# Substitutions at a nanobody's interface with a DUF4926 protein

A phenylalanine on a target loop was the most distinctive residue of this site, with side chains from two of the nanobody's binding loops gathered around it. The target was a DUF4926 domain-containing protein from Verrucomicrobiota, possibly just one domain of it. All structures and outcomes here were computed, not measured.

Target sequence: MIEDLACVRLKRSIAPYPIPVGTTGAVVMVYDADPPGYEVEFFDNEGQTIQDPQTRQFTFTLMEEDLEVIP

Starting nanobody: QVQLQESGGGLVQAGGSLRLSCTASGRTSSILIMGWFRQAPGKDREFVAAILLRSGATDNAGSVKGRFTISRDNAKNTVYLQMNSLKPEDTAVYYCAAFEGPNYNTVEDADYWGQGTQVTVSS

In silico complex, binder last:
Amino acid sequence: MIEDLACVRLKRSIAPYPIPVGTTGAVVMVYDADPPGYEVEFFDNEGQTIQDPQTRQFTFTLMEEDLEVIP
Amino acid sequence: QVQLQESGGGLVQAGGSLRLSCTASGRTSSILIMGWFRQAPGKDREFVAAILLRSGATDNAGSVKGRFTISRDNAKNTVYLQMNSLKPEDTAVYYCAAFEGPNYNTVEDADYWGQGTQVTVSS
């Protein structure tokens, strides 16, 4: 289980999300589910929030297996 | 179980400024995004601006980009809409909205609504 506000890295490409593998982000919400879901904000190389260009969403819903926790 | 209360509306001349406030109360820990919509007479309610509460990242409708700024004060559970360079076309009832999920750009996305505050821009 990943903690709220944890720093993470995307481990696998998730269609249709426009986030490259290896992109770093932060968990901004943990959903109360079994298994838990995670809302993640990702940052580009300039540190800016990556938004989906079509949906405009700031965050992406992911599972624990999609994420690597960064110390 | 979330209540939203808007304030700050009123009458202003074209070119003027107003700042709207929206305070959330109740079970606010589930709110991911807050935003503003508006409804002009005879038109559908339309997206104006949104803010991701945790990081402060924002999005604005194209028609208000560069003129309106959404911001937040998480300690007060409040978001603000600073409206500059107002035009008569900005005349509308402005509604605060709150979102428990990541989608925020349609009326159907909102989980909670305020009662609305009237903004009138005279020429």
């Amino acid at each position: 289980m990943i903690e709220d506000l944890a720093c993470v890295r995307l481990k696998r490409s998730i269609a249709p999300y426009p986030i490259p593998v290896g992109t770093t982000g932060a968990v901004v919400m943990v959903y109360d589910a079994d298994p838990p879901g995670y809302e993640v904000e990702f940052f580009d190389n300039e540190g800016q929030t990556i938004q989906d260009p079509q949906t405009r969403q700031f965050t992406f819903t992911l599972m624990e297996e999609d994420l690597e926790v960064i110390p | 179980q979330v209540q939203l209360q808007e304030s700050g509306g009123g009458l202003v001349q074209a070119g003027g400024s107003l700042r709207l406030s929206c305070t959330a109360s109740g079970r606010t820990s589930s709110i991911l995004i807050m935003g503003w919509f508006r409804q002009a007479p005879g038109k559908d309610r339309e997206f104006v601006a949104a803010i991701l509460l945790r990081s402060g990242a924002t999005d604005n409708a194209g028609s208000v980009k560069g003129r309106f700024t959404i911001s937040r004060d998480n300690a007060k559970n409040t978001v603000y809409l600073q409206m500059n360079s107002l035009k008569p076309e900005d005349t509308a009832v402005y509604y605060c909205a709150a979102f428990e999920g990541p989608n925020y750009n349609t009326v159907e996305d909102a989980d909670y609504w305020g009662q609305g505050t009237q903004v009138t821009v005279s020429s």

Numbering runs sequentially along each chain, not by an antibody scheme. That phenylalanine, target F58, met binder L52, A57 and D59 from CDR2 and Y104 from CDR3. Salt bridges joined binder R54 to target D4 and binder D59 to target R56. On the target's strands, M29 and E39 supported binder L32 from CDR1, while E41 hydrogen-bonded to binder S55. A script chose the substitutions, making each mutant from the running best, initially this starting design.

## R54G and Y104L

Together, R54G and Y104L made predicted binding worse and were dropped. Glycine gave up the salt bridge to target D4 and the contacts with L5 and V28. Leucine still lay against target R56 and F58 but lacked the tyrosine's hydrogen bonds to Q51 and the R56 backbone. New contacts, from binder F47 to target R56 and binder D59 to target Q51, apparently did not compensate. Either substitution could have caused the loss.

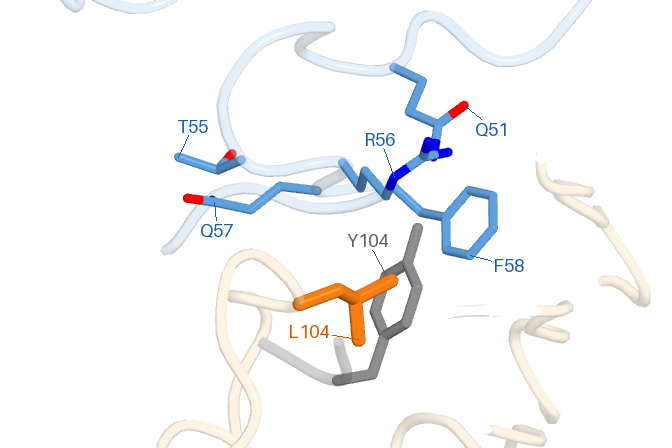
Y104L beside target Q51, R56 and F58, with the old side chain gray, the new one orange and target residues blue. Each close-up shows one of several predicted models, with close polar atoms joined by dashes; some don't hold up in repeat predictions, and the text doesn't count them.

## N103V

N103V left predicted binding essentially unchanged and was not kept. This CDR3 asparagine had only grazed target Q57. Valine settled against it more fully, to no evident benefit.

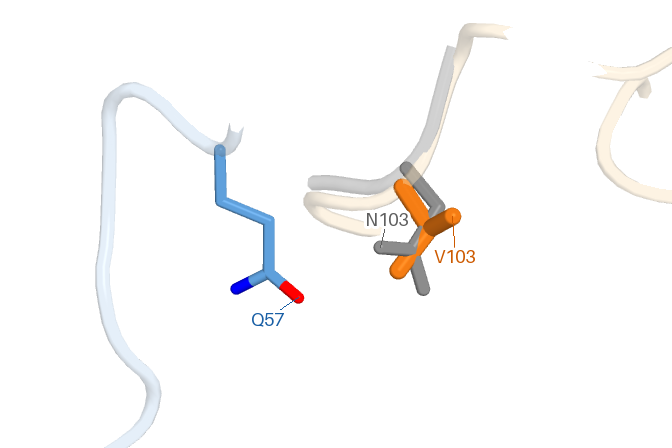
N103V beside target Q57.

## I33L and E100P

Next to the running best, the I33L and E100P mutant was predicted to bind about equally well, so it was set aside. In CDR1, leucine brushed target F58 as lightly as isoleucine had. In CDR3, proline exchanged glancing contacts with target M29 and Y31 for a backbone hydrogen bond to Y31.

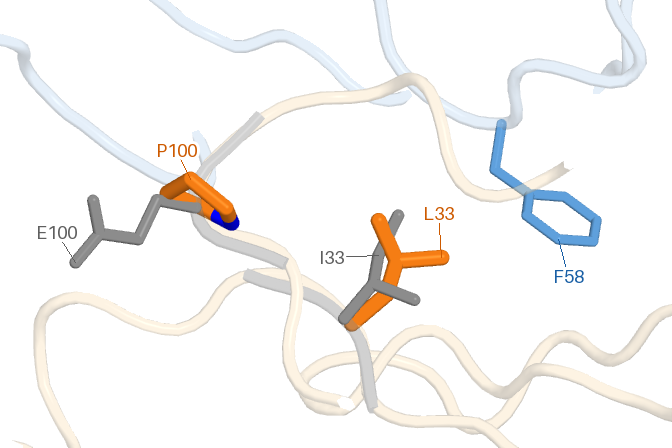
E100P and I33L, shown with target F58.

## L32G and D59N

With L32G and D59N in place, the binder fell far below the running best in predicted binding. It could not be placed reliably on the target, so only the old contacts offered clues. Glycine removed the side chain that had covered target M29 and E39, and asparagine removed the charge that had paired with target R56. Neither was retained.

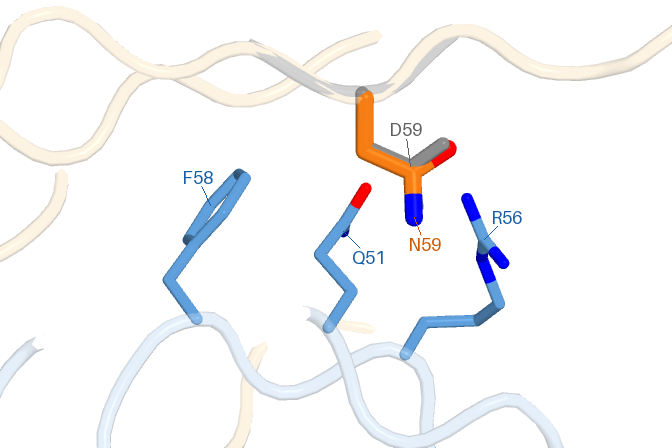
D59N laid onto the earlier design's pose, near target Q51, R56 and F58.

## L52R and R54K

The CDR2 pair L52R and R54K made predicted binding far worse, left no trustworthy complex and was discarded. Binder L52 had fitted against target E41, F58 and T59, where a long, charged arginine might be hard to accommodate. Lysine preserved the charge that had faced target D4, but this mutant alone could not separate the two effects.

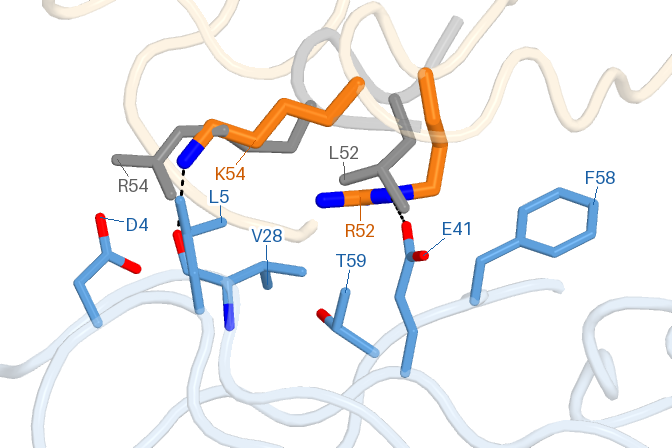
L52R and R54K with target D4, L5, V28, E41, F58 and T59.

## T58L and P102M

T58L with P102M greatly weakened predicted binding, and neither was kept. Binder T58 in CDR2 had only skimmed target F58, whereas binder P102 in CDR3 had rested on target E39 and Q57. Losing the proline may have loosened that loop, but the mutant's placement was too uncertain to tell.

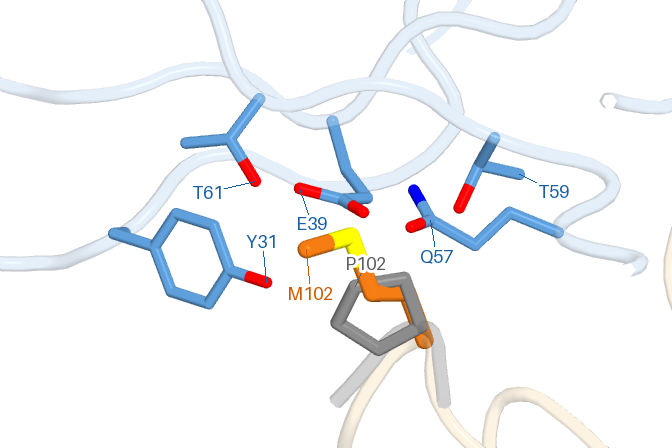
P102M among target Y31, E39, Q57, T59 and T61.

## R54K

Compared with the running best, the single R54K mutant was predicted to bind better, and it took over. Lysine kept the salt bridge to target D4, the contact with V28 and the hydrogen bond to the V28 backbone, although the contact with L5 disappeared in this model. Its compact charged tip may have suited the spot better than arginine's broad guanidinium. The result also implicated L52R in the earlier double mutant's loss.

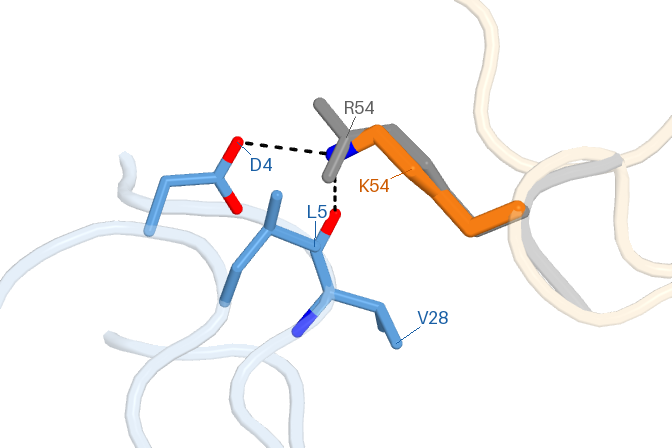
R54K beside target D4, L5 and V28.

## I33W

With I33W in place, the binder badly underperformed the running best in the prediction, so isoleucine stayed. Binder I33 by now lay against target F58. The mutant had no dependable bound structure, and I suspected that the indole was too large for that space.

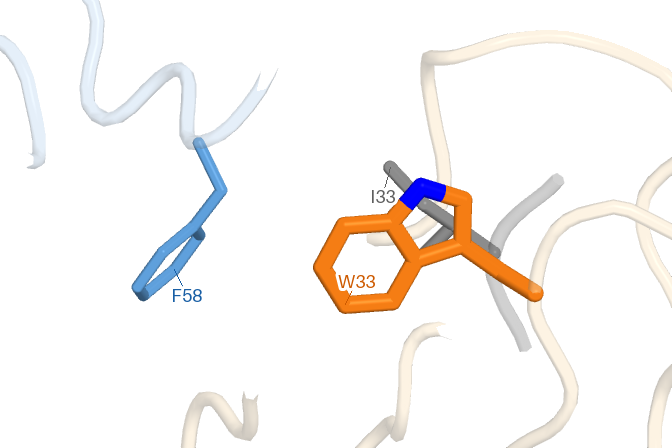
I33W beside target F58.

## L52F

L52F made modelled binding far worse and was rejected. Leucine had nestled against target E41, F58 and T59, whereas phenylalanine gave no credible docking arrangement. Since arginine had also fared poorly here, leucine's size and shape probably mattered, beyond hydrophobicity alone.

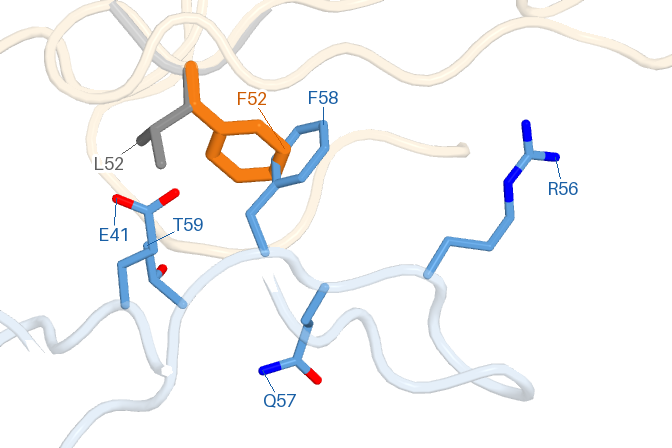
L52F laid onto the earlier design's pose, near target E41, F58 and T59.

## A57W

A57W sharply weakened predicted binding and was dropped. The small CDR2 alanine had been tucked against target T49 and F58. Tryptophan plausibly overfilled that space, though there was no reliable complex in which to check.

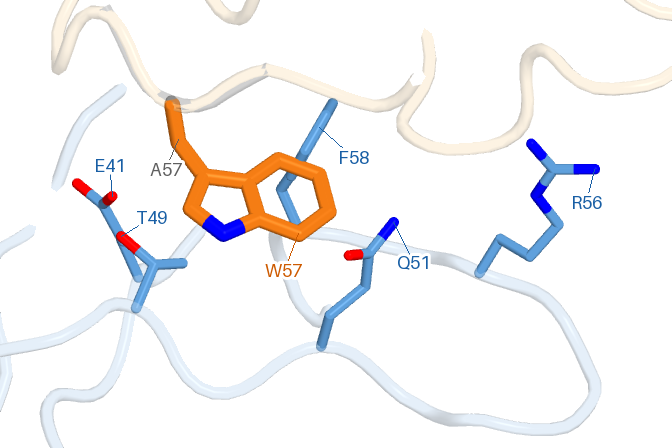
A57W laid onto the earlier design's pose, near target T49, Q51 and F58.

## Y104R

Next to the running best, the Y104R mutant was predicted to bind worse, and tyrosine stayed. Arginine lay along target T55 and Q57, abandoning the ring's contacts with R56 and F58 and the hydrogen bonds to Q51 and the R56 backbone. Binder L32 picked up target V28, apparently too little in exchange.

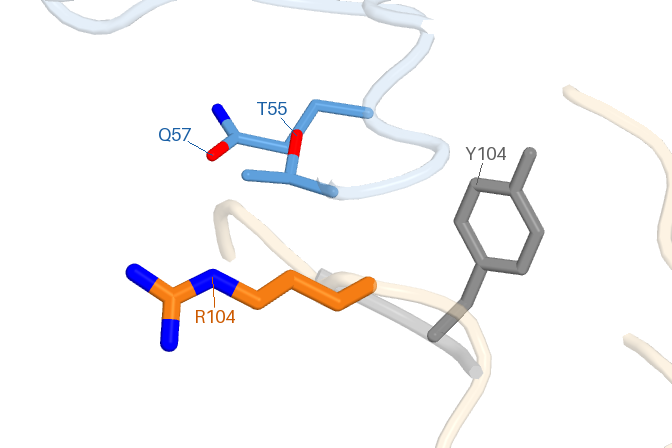
Y104R near target T55 and Q57, with the old binder laid onto the new pose.

## A50E and D59L

Carrying A50E and D59L, the binder trailed the running best by a wide margin in predicted binding, and both were discarded. Its position on the target was unresolved. Leucine could not reproduce the aspartate's salt bridge to target R56, while glutamate put bulk and charge where a CDR2 alanine had just reached target F58. Either might have been costly.

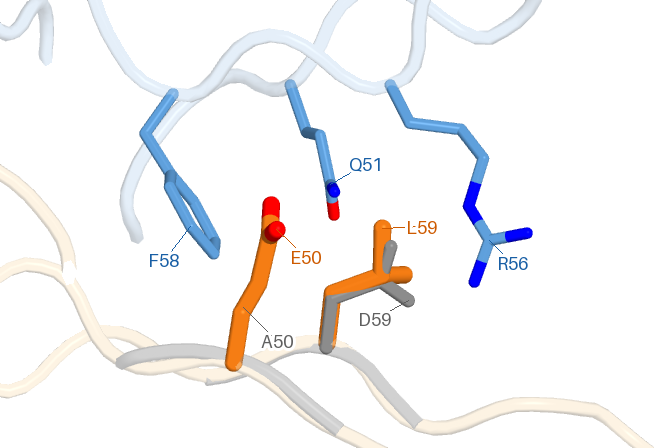
D59L and A50E laid onto the earlier design's pose, near target Q51, R56 and F58.

## K54Y and E100W

K54Y and E100W made predicted binding far worse and were not retained. Tyrosine lay across target L5, A26 and V28 but lost the D4 salt bridge and the hydrogen bond to the V28 backbone. Binder L32 also lost contact with target M29. Tryptophan kept the backbone hydrogen bond that binder E100 had been making to target Y31. The contacts therefore cast more suspicion on K54Y, without isolating it.

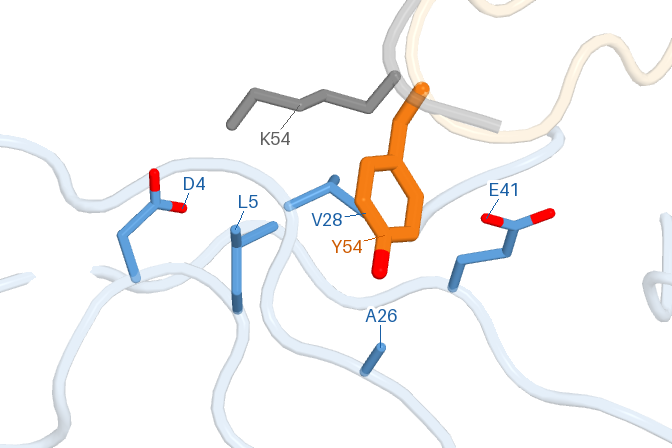
K54Y among target D4, L5, A26, V28 and E41.

## G101F

G101F strengthened predicted binding and joined R54K in the running best. The CDR3 glycine had scarcely reached target Y31, whereas phenylalanine sat against it. Burying more surface between the two aromatic residues was a reasonable explanation.

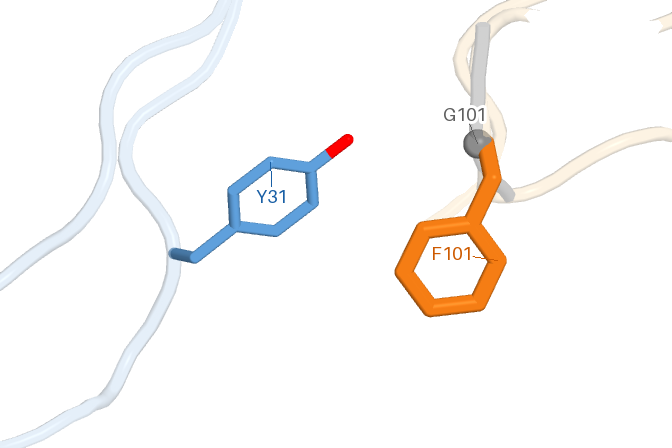
G101F beside target Y31.

## A57P and N103H

Against the running best, the A57P and N103H mutant was predicted to bind better, and both substitutions were carried forward. Proline kept alanine's contacts with target T49 and F58, perhaps while stiffening CDR2. Histidine preserved the hydrogen bond that binder N103 had by then formed with target Q57, and also pressed against that residue. Their contributions could not be separated.

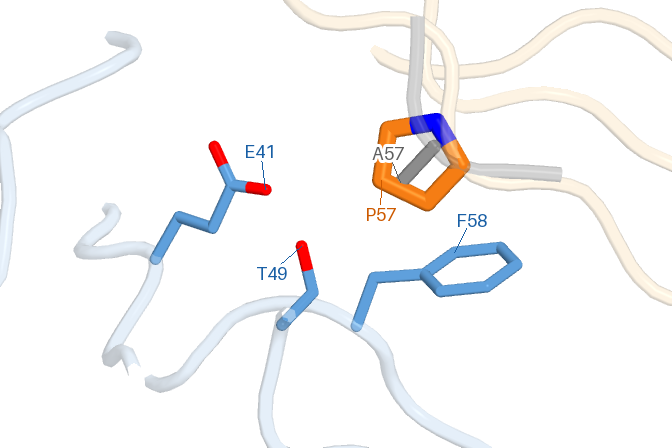
A57P beside target E41, T49 and F58.

## E100K and F101G

With E100K and F101G in place, the binder outperformed the running best in predicted binding and replaced it. The contacts did not explain this. Lysine kept the backbone hydrogen bond to target Y31, glycine surrendered the ring's contact there, and binder P102 and H103 both lost their hold on target Q57. A positive charge might have suited this acidic target, but E100K was never tested alone.

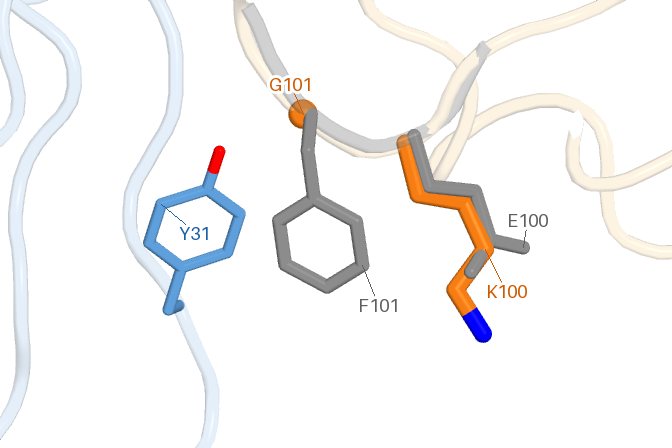
E100K and F101G beside target Y31.

## Y104R in the new background

Here Y104R made predicted binding far worse and was rejected. Arginine again lay against target T55 and Q57, this time hydrogen-bonding to Q57. That apparently could not replace the tyrosine's combined grip on target Q51, R56 and F58.

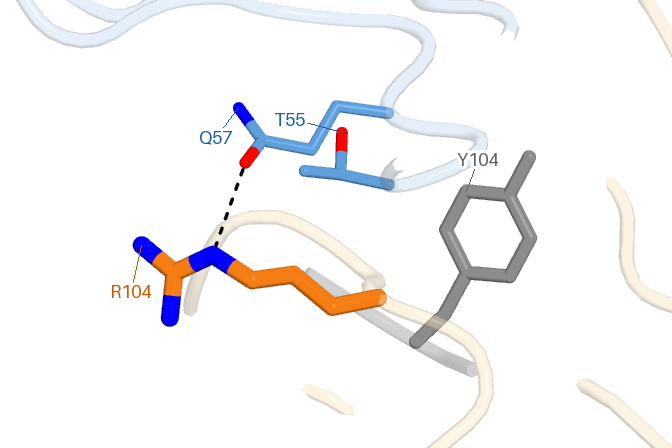
Y104R beside target T55 and Q57, with the old binder laid onto the new pose.

## The overall best design

The best design carried R54K, A57P, E100K and N103H, with position 101 back at glycine. Its complex was modelled with confidence, and its predicted binding was far better than the starting nanobody's.

Final nanobody: QVQLQESGGGLVQAGGSLRLSCTASGRTSSILIMGWFRQAPGKDREFVAAILLKSGPTDNAGSVKGRFTISRDNAKNTVYLQMNSLKPEDTAVYYCAAFKGPHYNTVEDADYWGQGTQVTVSS

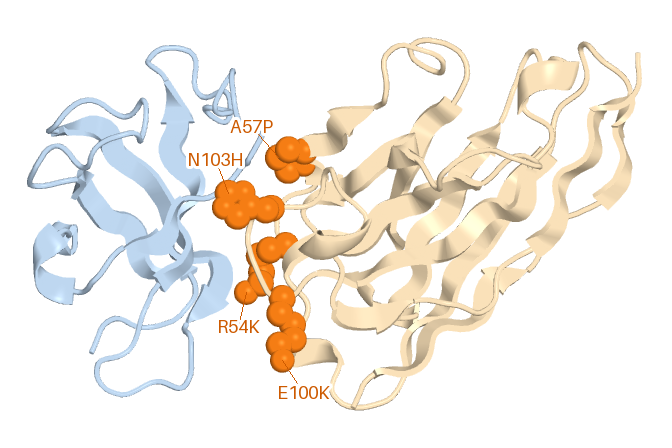
The whole final complex, with the target pale blue, the binder pale orange and side chains that differ from the start as orange spheres.

## What this target wants from a binder

The predictions favored a close fit around target F58: leucine at binder position 52, a compact proline or alanine at 57, and tyrosine at 104. The tyrosine combined contact with target R56 and F58 with hydrogen bonds to Q51 and the R56 backbone, which neither leucine nor arginine reproduced.

They also favored two charge pairs. Binder position 54 faced target D4, with lysine preferred to arginine, and binder D59 faced target R56. On the strands, the best design kept binder L32 against target M29 and E39, binder P102 against target E39, and binder S55 bonded to target E41. The case for binder L32, D59 and P102 rested on double mutants, and S55 was never varied. Binder positions 100, 101 and 103 were more permissive, with lysine, glycine and histidine the best combination tried.

The changes to avoid, on these predictions, were large aromatics at binder positions 33, 52 and 57, arginine at 52 or 104, and probably any substitution that removes either salt bridge.